Interviewer: The target is a glyoxalase from Microbacterium: MTTNNITGATGRHTTDGRPNVATSLTPFLAIRDARGALDFYRDVFGARVTDVTEFDGLVVHAGLDFGTGILQIGEPSPAYGLVPAPDGDDDCYSMGLYVPDVDAVTERAVAAGATVREEPSTFVSGDRFASIRDPFGVRWSIMTRVEDLSEEESAARVAEWAASMSAG

The starting binder is: SGGELYPEEERERIIALIRELAAELPDEEDRRDFKVHGMYIMLFKGPAENLSFEEMLEELEEAFEEFVEERR

Backbone model:
């Protein structure tokens, strides 16, 4: 007996409903001057631009492959409910990115027009962290793990630091 | 058919209509926004709703009227 169910496929190109080349969670950002943003993310973060759909010089949809994650972007479509980031310093999200050298990436970002929100600094977790706002209004938390800690070791250090803040 | 709902000649006509409607808008930002919106309709809404070519053209005209009205 066979039923016609709509369920996720698994095969040569798909695992449990996910295309093997895709990630399960993929952000899409509506960005004014999306073509400029593609150039920025390629040049600053080393992302590979993929699957560009363009009309009259406007990027409607494009992918960015970071190797360990995928981002999608396109021009805003307010009538479709996709709007750019609001003006100002407040955000409802921040994009997190691990890179081999946060200092070098931050310098490249600034040279390409980003502003630094928090300069690169090493925290007890083993992460060296910086925060920037790119020229398109997107906030990034850029990190380099500079000490090879397990997740348990990193968490223990943070807990110890937090406890010391309370005592002092 | 294949990877696209409309043959090349129909796609060209849909794109031409998007461009023509956008050109009626006096503001450059509105022209850009409508172009992107029209492309979303062709690439995503049309396939999702299985719109015929004629239904796609009607959909674009209706979307344009709504777009203009929302700005007035």
């Amino acid at each position: 007996m066979t039923t016609n169910n709509i369920t996720g496929a698994t095969g040569r190109h798909t695992t449990d409903g996910r295309p093997n080349v895709a990630t399960s969670l993929t952000p899409f950002l509506a960005i004014r001057d999306a073509r400029g943003a593609l150039d920025f993310y390629r040049d600053v973060f080393g992302a590979r631009v993929t699957d560009v759909t363009e009309f009259d010089g406007l990027v409607v949809h494009a992918g960015l492959d970071f190797g360990t994650g995928i981002l999608q972007i396109g021009e805003p479509s307010p009538a479709y409910g996709l709007v750019p980031a609001p003006d100002g310093d407040d955000d409802c999200y921040s994009m997190g990115l691990y890179v081999p050298d946060v200092d070098a990436v931050t310098e490249r970002a600034v040279a390409a027009g980003a502003t630094v929100r928090e300069e690169p600094s090493t925290f007890v977790s083993g992460d060296r962290f910086a925060s920037i706002r790119d020229p398109f209004g997107v906030r990034w938390s850029i990190m380099t793990r500079v000490e090879d800690l397990s997740e348990e070791e990193s968490a223990a250090r943070v807990a110890e630091w937090a406890a010391s803040m309370s005592a002092g | 058919s294949g990877g696209e709902l409309y043959p090349e000649e129909e796609r060209e006509r849909i794109i031409a209509l998007i461009r023509e409607l956008a050109a009626e808008l006096p503001d450059e930002e509105d022209r850009r926004d409508f172009k992107v919106h029209g492309m979303y309709i062709m690439l995503f809404k049309g396939p999702a709703e299985n719109l015929s070519f004629e239904e796609m053209l009607e959909e674009l005209e209706e979307a344009f009227e709504e777009f203009v009205e929302e700005r007035r």

Designer: Every structure and outcome here is a model's prediction, not an experimental result.

Interviewer: Does the binder mutation Y40F make it hold the target more or less tightly?

Designer: About as tightly, by prediction. In the binder's second helix, either ring lies against target Val60, Tyr80 and Leu82, so the hydroxyl seems dispensable. The starting design stays.

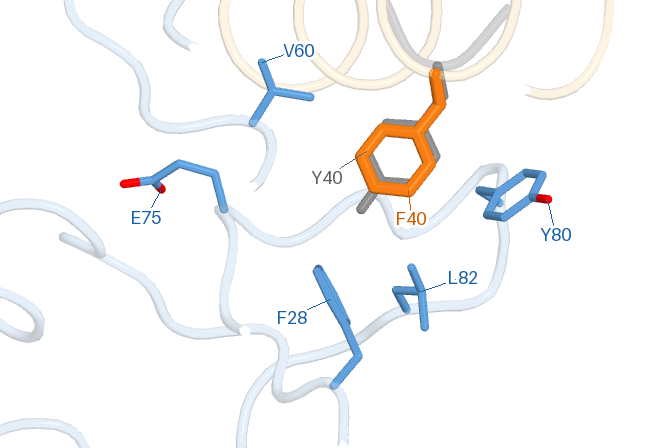
Y40F beside target Val60, Tyr80 and Leu82, with the old side chain gray, the new one orange and target residues blue. Each close-up shows one of several predicted models, with close polar atoms joined by dashes; a bond that most other predictions lack is treated as absent in the text.

Interviewer: How do R32G, V36D and H37L affect the bound state?

Designer: They are predicted to destabilise it greatly, and are dropped. The original second-helix residues meet target Leu58, Glu75 and Ala79, but the variant cannot be placed reliably. Glycine may loosen the helix, and aspartate may repel Glu75, though the effects cannot be separated.

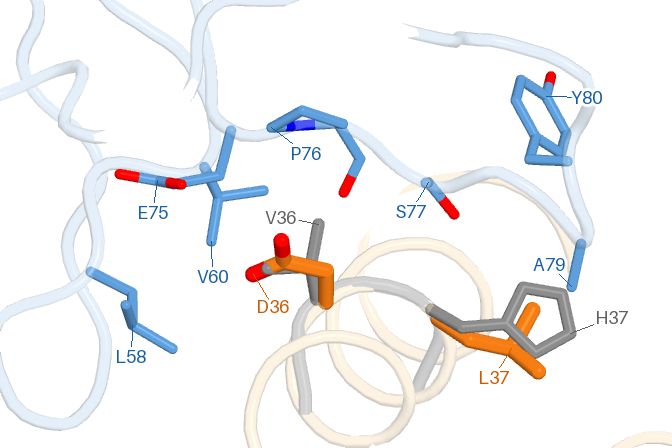
V36D and H37L, laid onto the earlier pose, near target Leu58, Glu75 and Ala79.

Interviewer: True or false: I18R with R19W changes binding very little.

Designer: False; predicted binding deteriorates sharply, so neither stays. In the first helix, binder Ile18 and Arg19 both rest against target Phe55, and Arg19 forms a salt bridge with target Asp56. The variant's placement is uncertain, but putting a charge beside the ring while removing the acid's partner plausibly hurts.

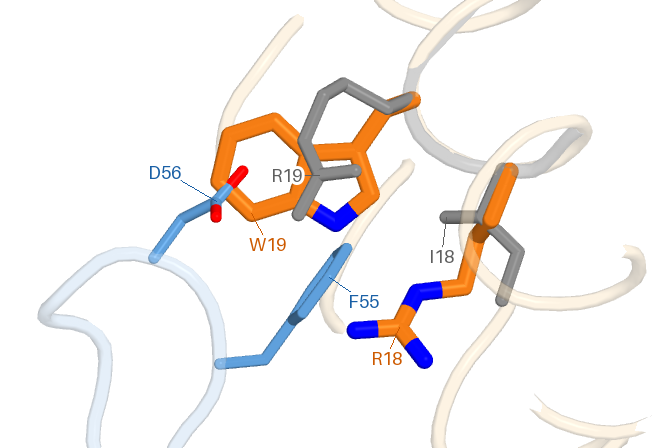
I18R and R19W, laid onto the earlier pose, beside target Phe55 and Asp56.

Interviewer: Is binding tighter or weaker with I15L, R19K and L43I?

Designer: Much the same in the model, and none is kept. Binder Leu15 still meets target Phe55, while Lys19 leaves that ring but preserves the bridge to target Asp56. Binder position 43 only grazes the target either way. These conservative swaps appear tolerated together.

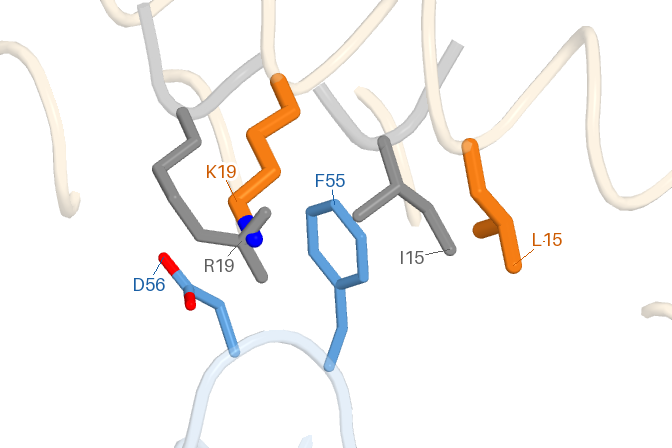
I15L and R19K beside target Phe55 and Asp56.

Interviewer: What does H37Y do to the bound state?

Designer: It is predicted to stabilise it, giving the best design so far. Binder His37 touches target Ala79, whereas tyrosine reaches target Tyr80 too. Binder Phe44 and the Lys45 backbone also engage Tyr80, although some contacts elsewhere disappear. The larger ring may seat the binder better against this target helix.

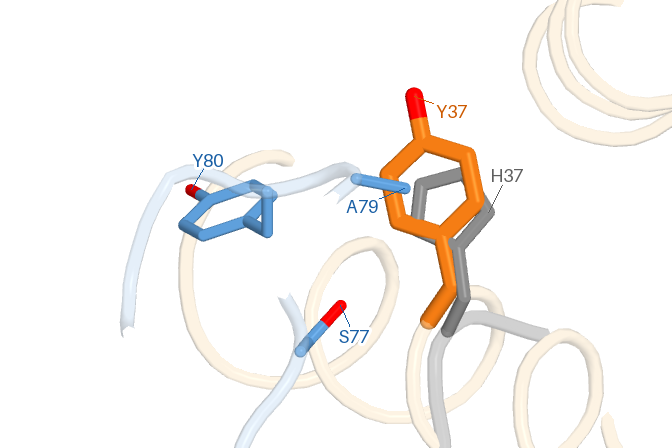
H37Y beside target Ser77, Ala79 and Tyr80.

Interviewer: True or false: adding I15K makes little difference.

Designer: False; computed binding improves, and Lys15 is carried forward. Both side chains lie against target Phe55, so the contacts don't explain the gain. Lysine's hydrocarbon stem can cover a ring, and its charge might suit the acidic target residues nearby.

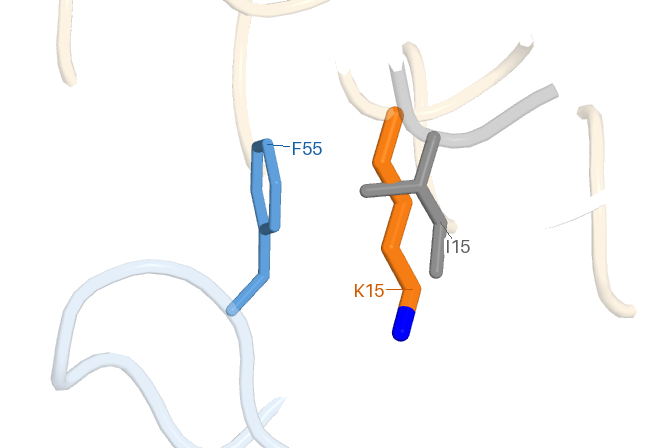
I15K beside target Phe55.

Interviewer: Does a design with L5Q, R32K and Y40M bind more or less tightly than the best so far?

Designer: More tightly, the model predicts, and all three stay. Binder position 5, in a loop, has no lasting target contact, and Lys32 meets target Leu58 as arginine does. Binder Met40 retains target Phe28, Val60 and Tyr80, while giving up Ser77, Leu82 and a hydrogen bond to the Glu75 backbone. Meanwhile binder Asp33 gains hydrogen bonds to target Ser77. Flexible methionine may let the helix settle, but no mutation can be credited alone.

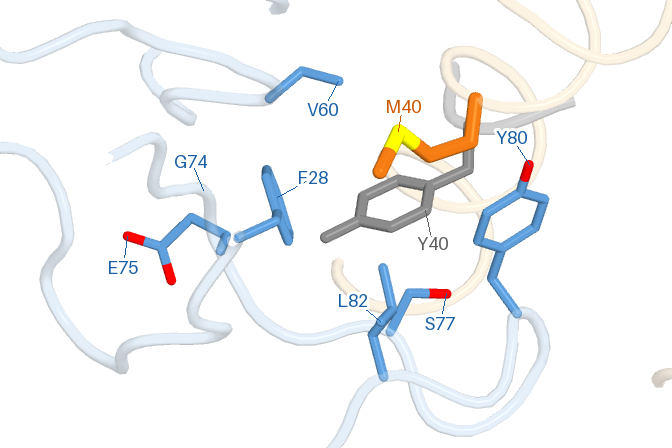
Y40M among target Phe28, Val60, Ser77 and Tyr80.

Interviewer: How would you describe the effect of D33N and V36W on the complex?

Designer: A large predicted destabilisation, so both are discarded. Binder Asp33 hydrogen-bonds to target Ser77 and the Ala79 backbone, while binder Val36 fits against target Leu58 and Ser77. The variant has no dependable binding position. Tryptophan may be too bulky there, and asparagine may weaken those hydrogen bonds.

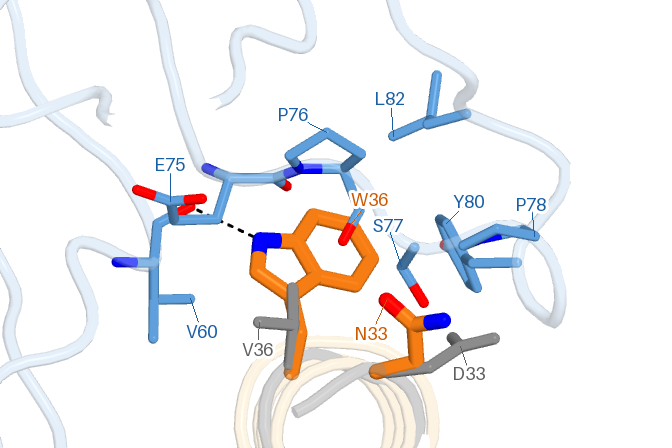
D33N and V36W near target Val60, Ser77 and Pro78.

Interviewer: Is it true that F53A hardly alters binding?

Designer: True, as modelled. Binder position 53, in the third helix, makes no persistent target contact with either side chain. Phenylalanine stays.

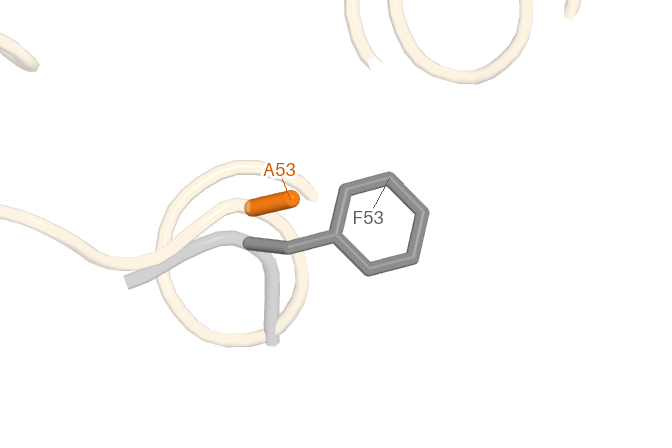
F53A, with no target residue close enough to draw.

Interviewer: Do R19I and K35Y tighten or loosen binding?

Designer: They are expected to loosen it greatly, and are not kept. Binder Ile19 still touches target Phe55, and Tyr35 still lies along target Phe55, Asp56 and Leu58. However, the salt bridges from binder Arg19 and Lys35 to Asp56 vanish, suggesting that packing cannot replace charge pairing here.

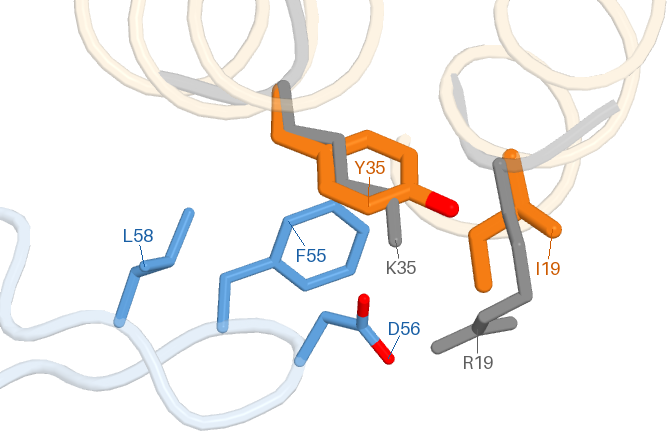
R19I and K35Y beside target Phe55, Asp56 and Leu58.

Interviewer: How does the bound state respond to Y6F?

Designer: It is essentially unaltered in the prediction. Neither ring in this binder loop steadily engages the target, and Tyr6 remains.

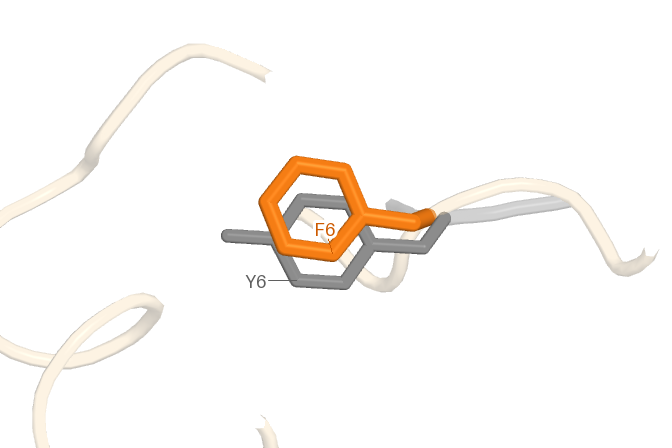
Y6F, with no target residue near enough to show.

Interviewer: True or false: F44E leaves binding much as it is.

Designer: True, by prediction. Binder Phe44 leans on target His61, whereas glutamate hydrogen-bonds to target Tyr80. One interaction may offset the other, or neither may matter much. Phe44 stays.

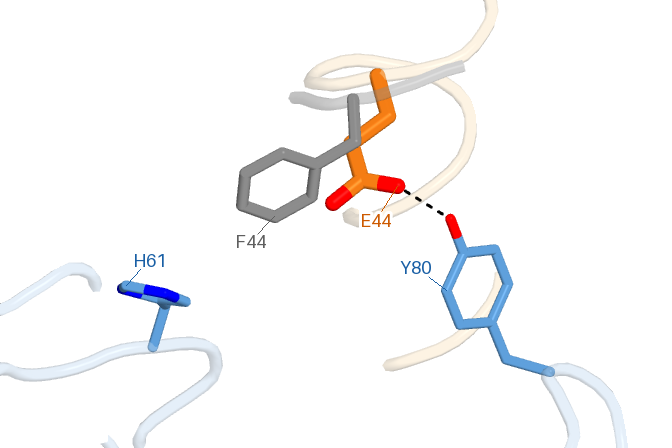
F44E beside target His61 and Tyr80.

Interviewer: Is affinity higher or lower with D33A, Y37H and R71M?

Designer: Predicted affinity is lower, so they are set aside. Binder Ala33 loses the hydrogen bonds to target Ser77 and Ala79. Binder His37 still reaches target Ala79 and Tyr80, and position 71 loses only a faint touch on Ala79. The missing bonds are a plausible cause, though reversing the earlier tyrosine gain may contribute.

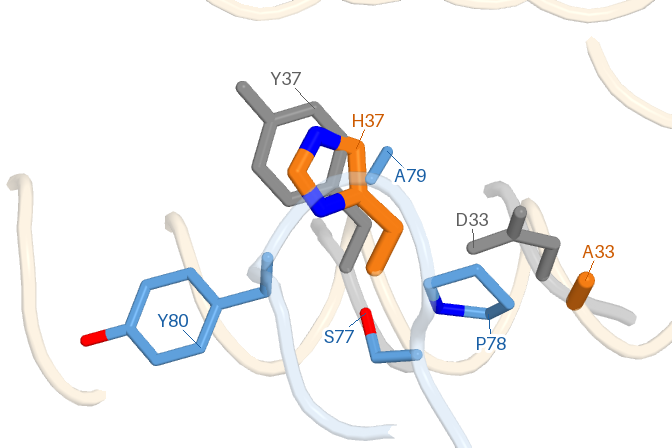
D33A and Y37H beside target Ser77, Pro78, Ala79 and Tyr80.

Interviewer: What happens to the complex with I18W, D33G and M39K?

Designer: It is strongly destabilised in the model, and none is retained. Binder Ile18 and Met39 normally cover target Phe55, with Met39 also meeting target Val60. No trustworthy arrangement emerges for the variant. Added bulk and charge at that hydrophobic patch could hurt, as could losing the binder's Asp33 side chain.

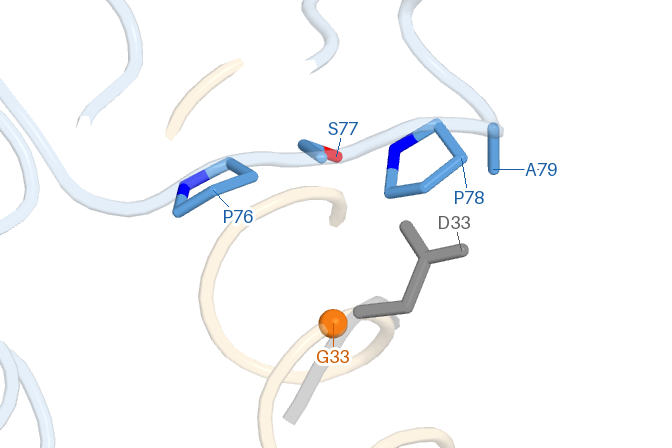
D33G near target Ser77, Pro78 and Ala79.

Interviewer: True or false: L43V with F67D has little effect.

Designer: False; predicted binding is far worse, and both are dropped. Binder position 43 only skims the target before and after. In the third helix, binder Phe67 rests on target Ala79, which aspartate scarcely reaches, and binder Asp33 loses its hold on target Ser77. Replacing the ring with a charge may unsettle that region, though the valine could share the blame.

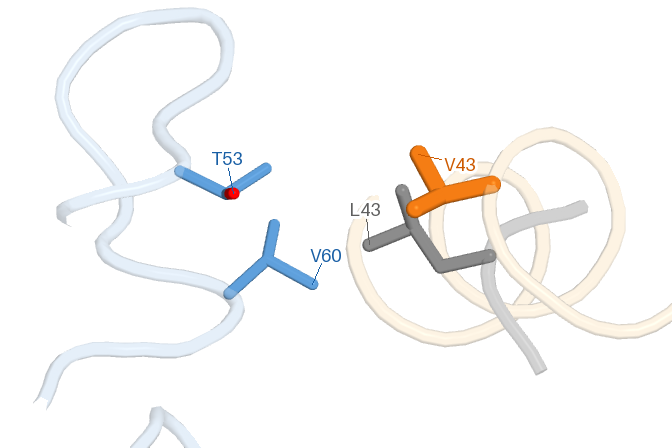
L43V beside target Thr53 and Val60.

Interviewer: Do D33N and Y37Q give stronger or weaker binding?

Designer: Weaker, as computed, so neither stays. Binder Asn33 touches target Pro78 but lacks aspartate's hydrogen bonds, and binder Gln37 keeps target Ala79 but loses Tyr80. Backbone amides at the start of a helix often favor a negative partner, so this target helix may prefer aspartate, along with an aromatic neighbour.

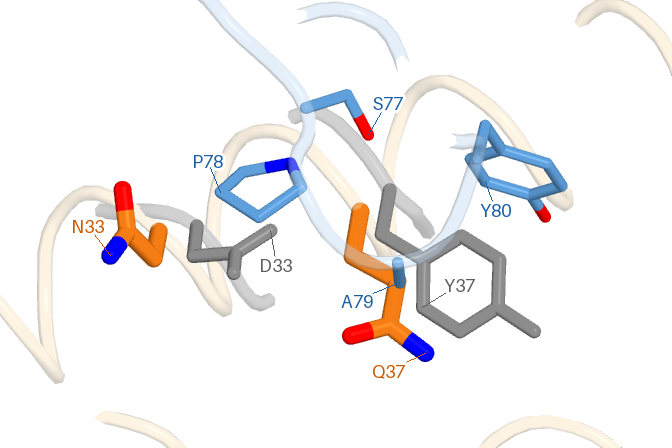
D33N and Y37Q beside target Ser77, Pro78, Ala79 and Tyr80.

Interviewer: What is the impact of K32E on the bound state?

Designer: It is predicted to be destabilised, and Lys32 stays. Glutamate still meets target Leu58, but neighbouring binder Asp33 loses its hydrogen bonds to target Ser77. The reversed charge may shift this part of the helix on a rather acidic target surface.

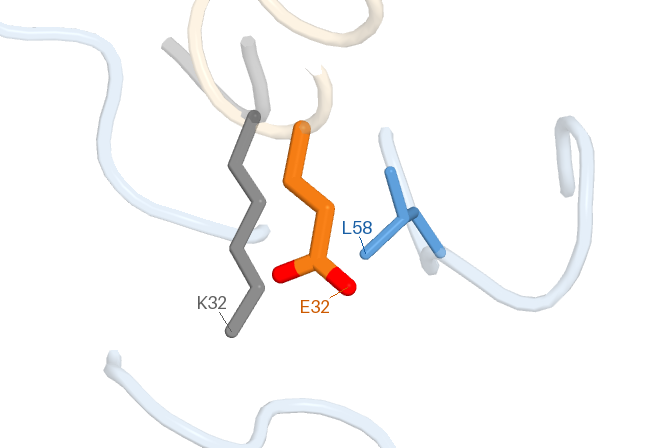
K32E beside target Leu58.

Interviewer: True or false: K35F changes binding very little.

Designer: False; modelled binding falls steeply, so Lys35 remains. Phenylalanine keeps the contacts with target Phe55, Asp56 and Leu58 but cannot form a salt bridge, and binder Arg19 loses its bridge to Asp56 too. This single mutation supports the inference that position 35 needs its charge.

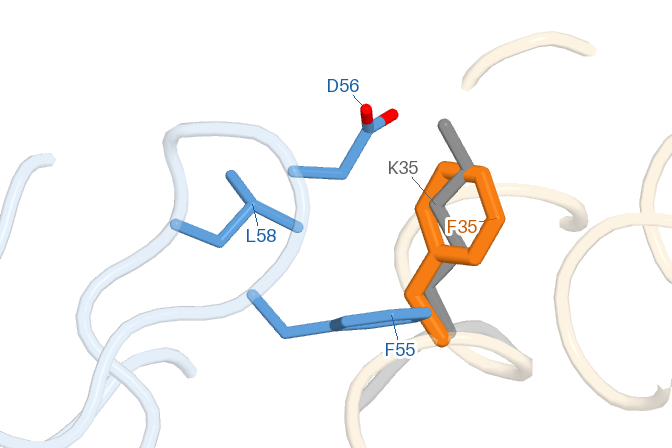
K35F beside target Phe55, Asp56 and Leu58.

Interviewer: With G3L and K45V, is binding more or less tight?

Designer: Tighter, by prediction, and both are kept. Neither original residue steadily contacts the target. Now binder Leu3, in a loop, brushes target Thr53, binder Val45 brushes target Tyr80, and binder Leu43 settles against Thr53. Extra nonpolar contact may help, but such light touches explain little and single out neither mutation.

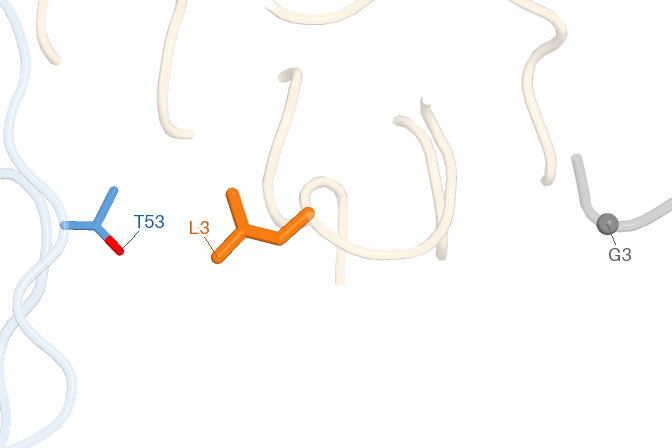
G3L beside target Thr53, with the old binder laid onto the new pose.

Interviewer: Which design is best overall?

Designer: That one, which is predicted to bind far better than the start. It carries G3L, L5Q, I15K, R32K, H37Y, Y40M and K45V: SGLEQYPEEERERIKALIRELAAELPDEEDRKDFKVYGMMIMLFVGPAENLSFEEMLEELEEAFEEFVEERR

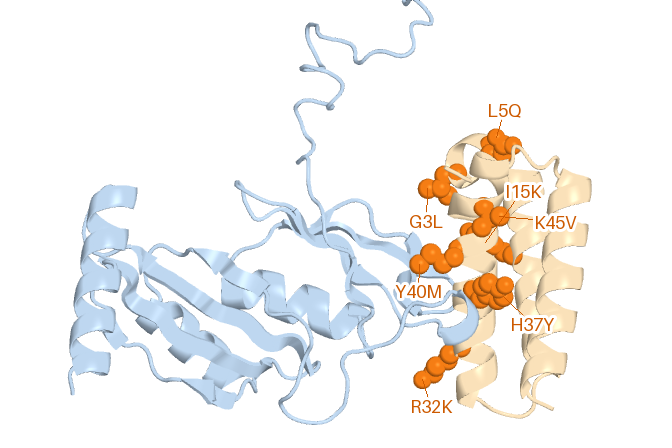
The final complex, with the target pale blue, the binder pale orange and side chains that differ from the start as orange spheres.

Interviewer: What does this target want from a binder?

Designer: The predictions favor covering target Phe55 with hydrocarbon from binder Ile18, Met39 and the stem of Lys15, while positive side chains at binder positions 19 and 35 pair with target Asp56. Along target Ser77 to Tyr80, they favor binder Asp33 for hydrogen bonds, Tyr37 for aromatic contact and probably Phe67 for nonpolar support. Between these patches, the preferred binder has Lys32 against target Leu58, a compact Val36, and a flexible, hydrophobic Met40 against target Phe28, Val60 and Tyr80.

Binder positions 6, 44 and 53 tolerate the swaps tried. The predictions argue against an aromatic ring at 35 or an acid at 32. Less certainly, because those mutations come in groups, they also disfavor replacing Asp33 or putting bulk or charge at 18 and 36, or charge at 39 and 67.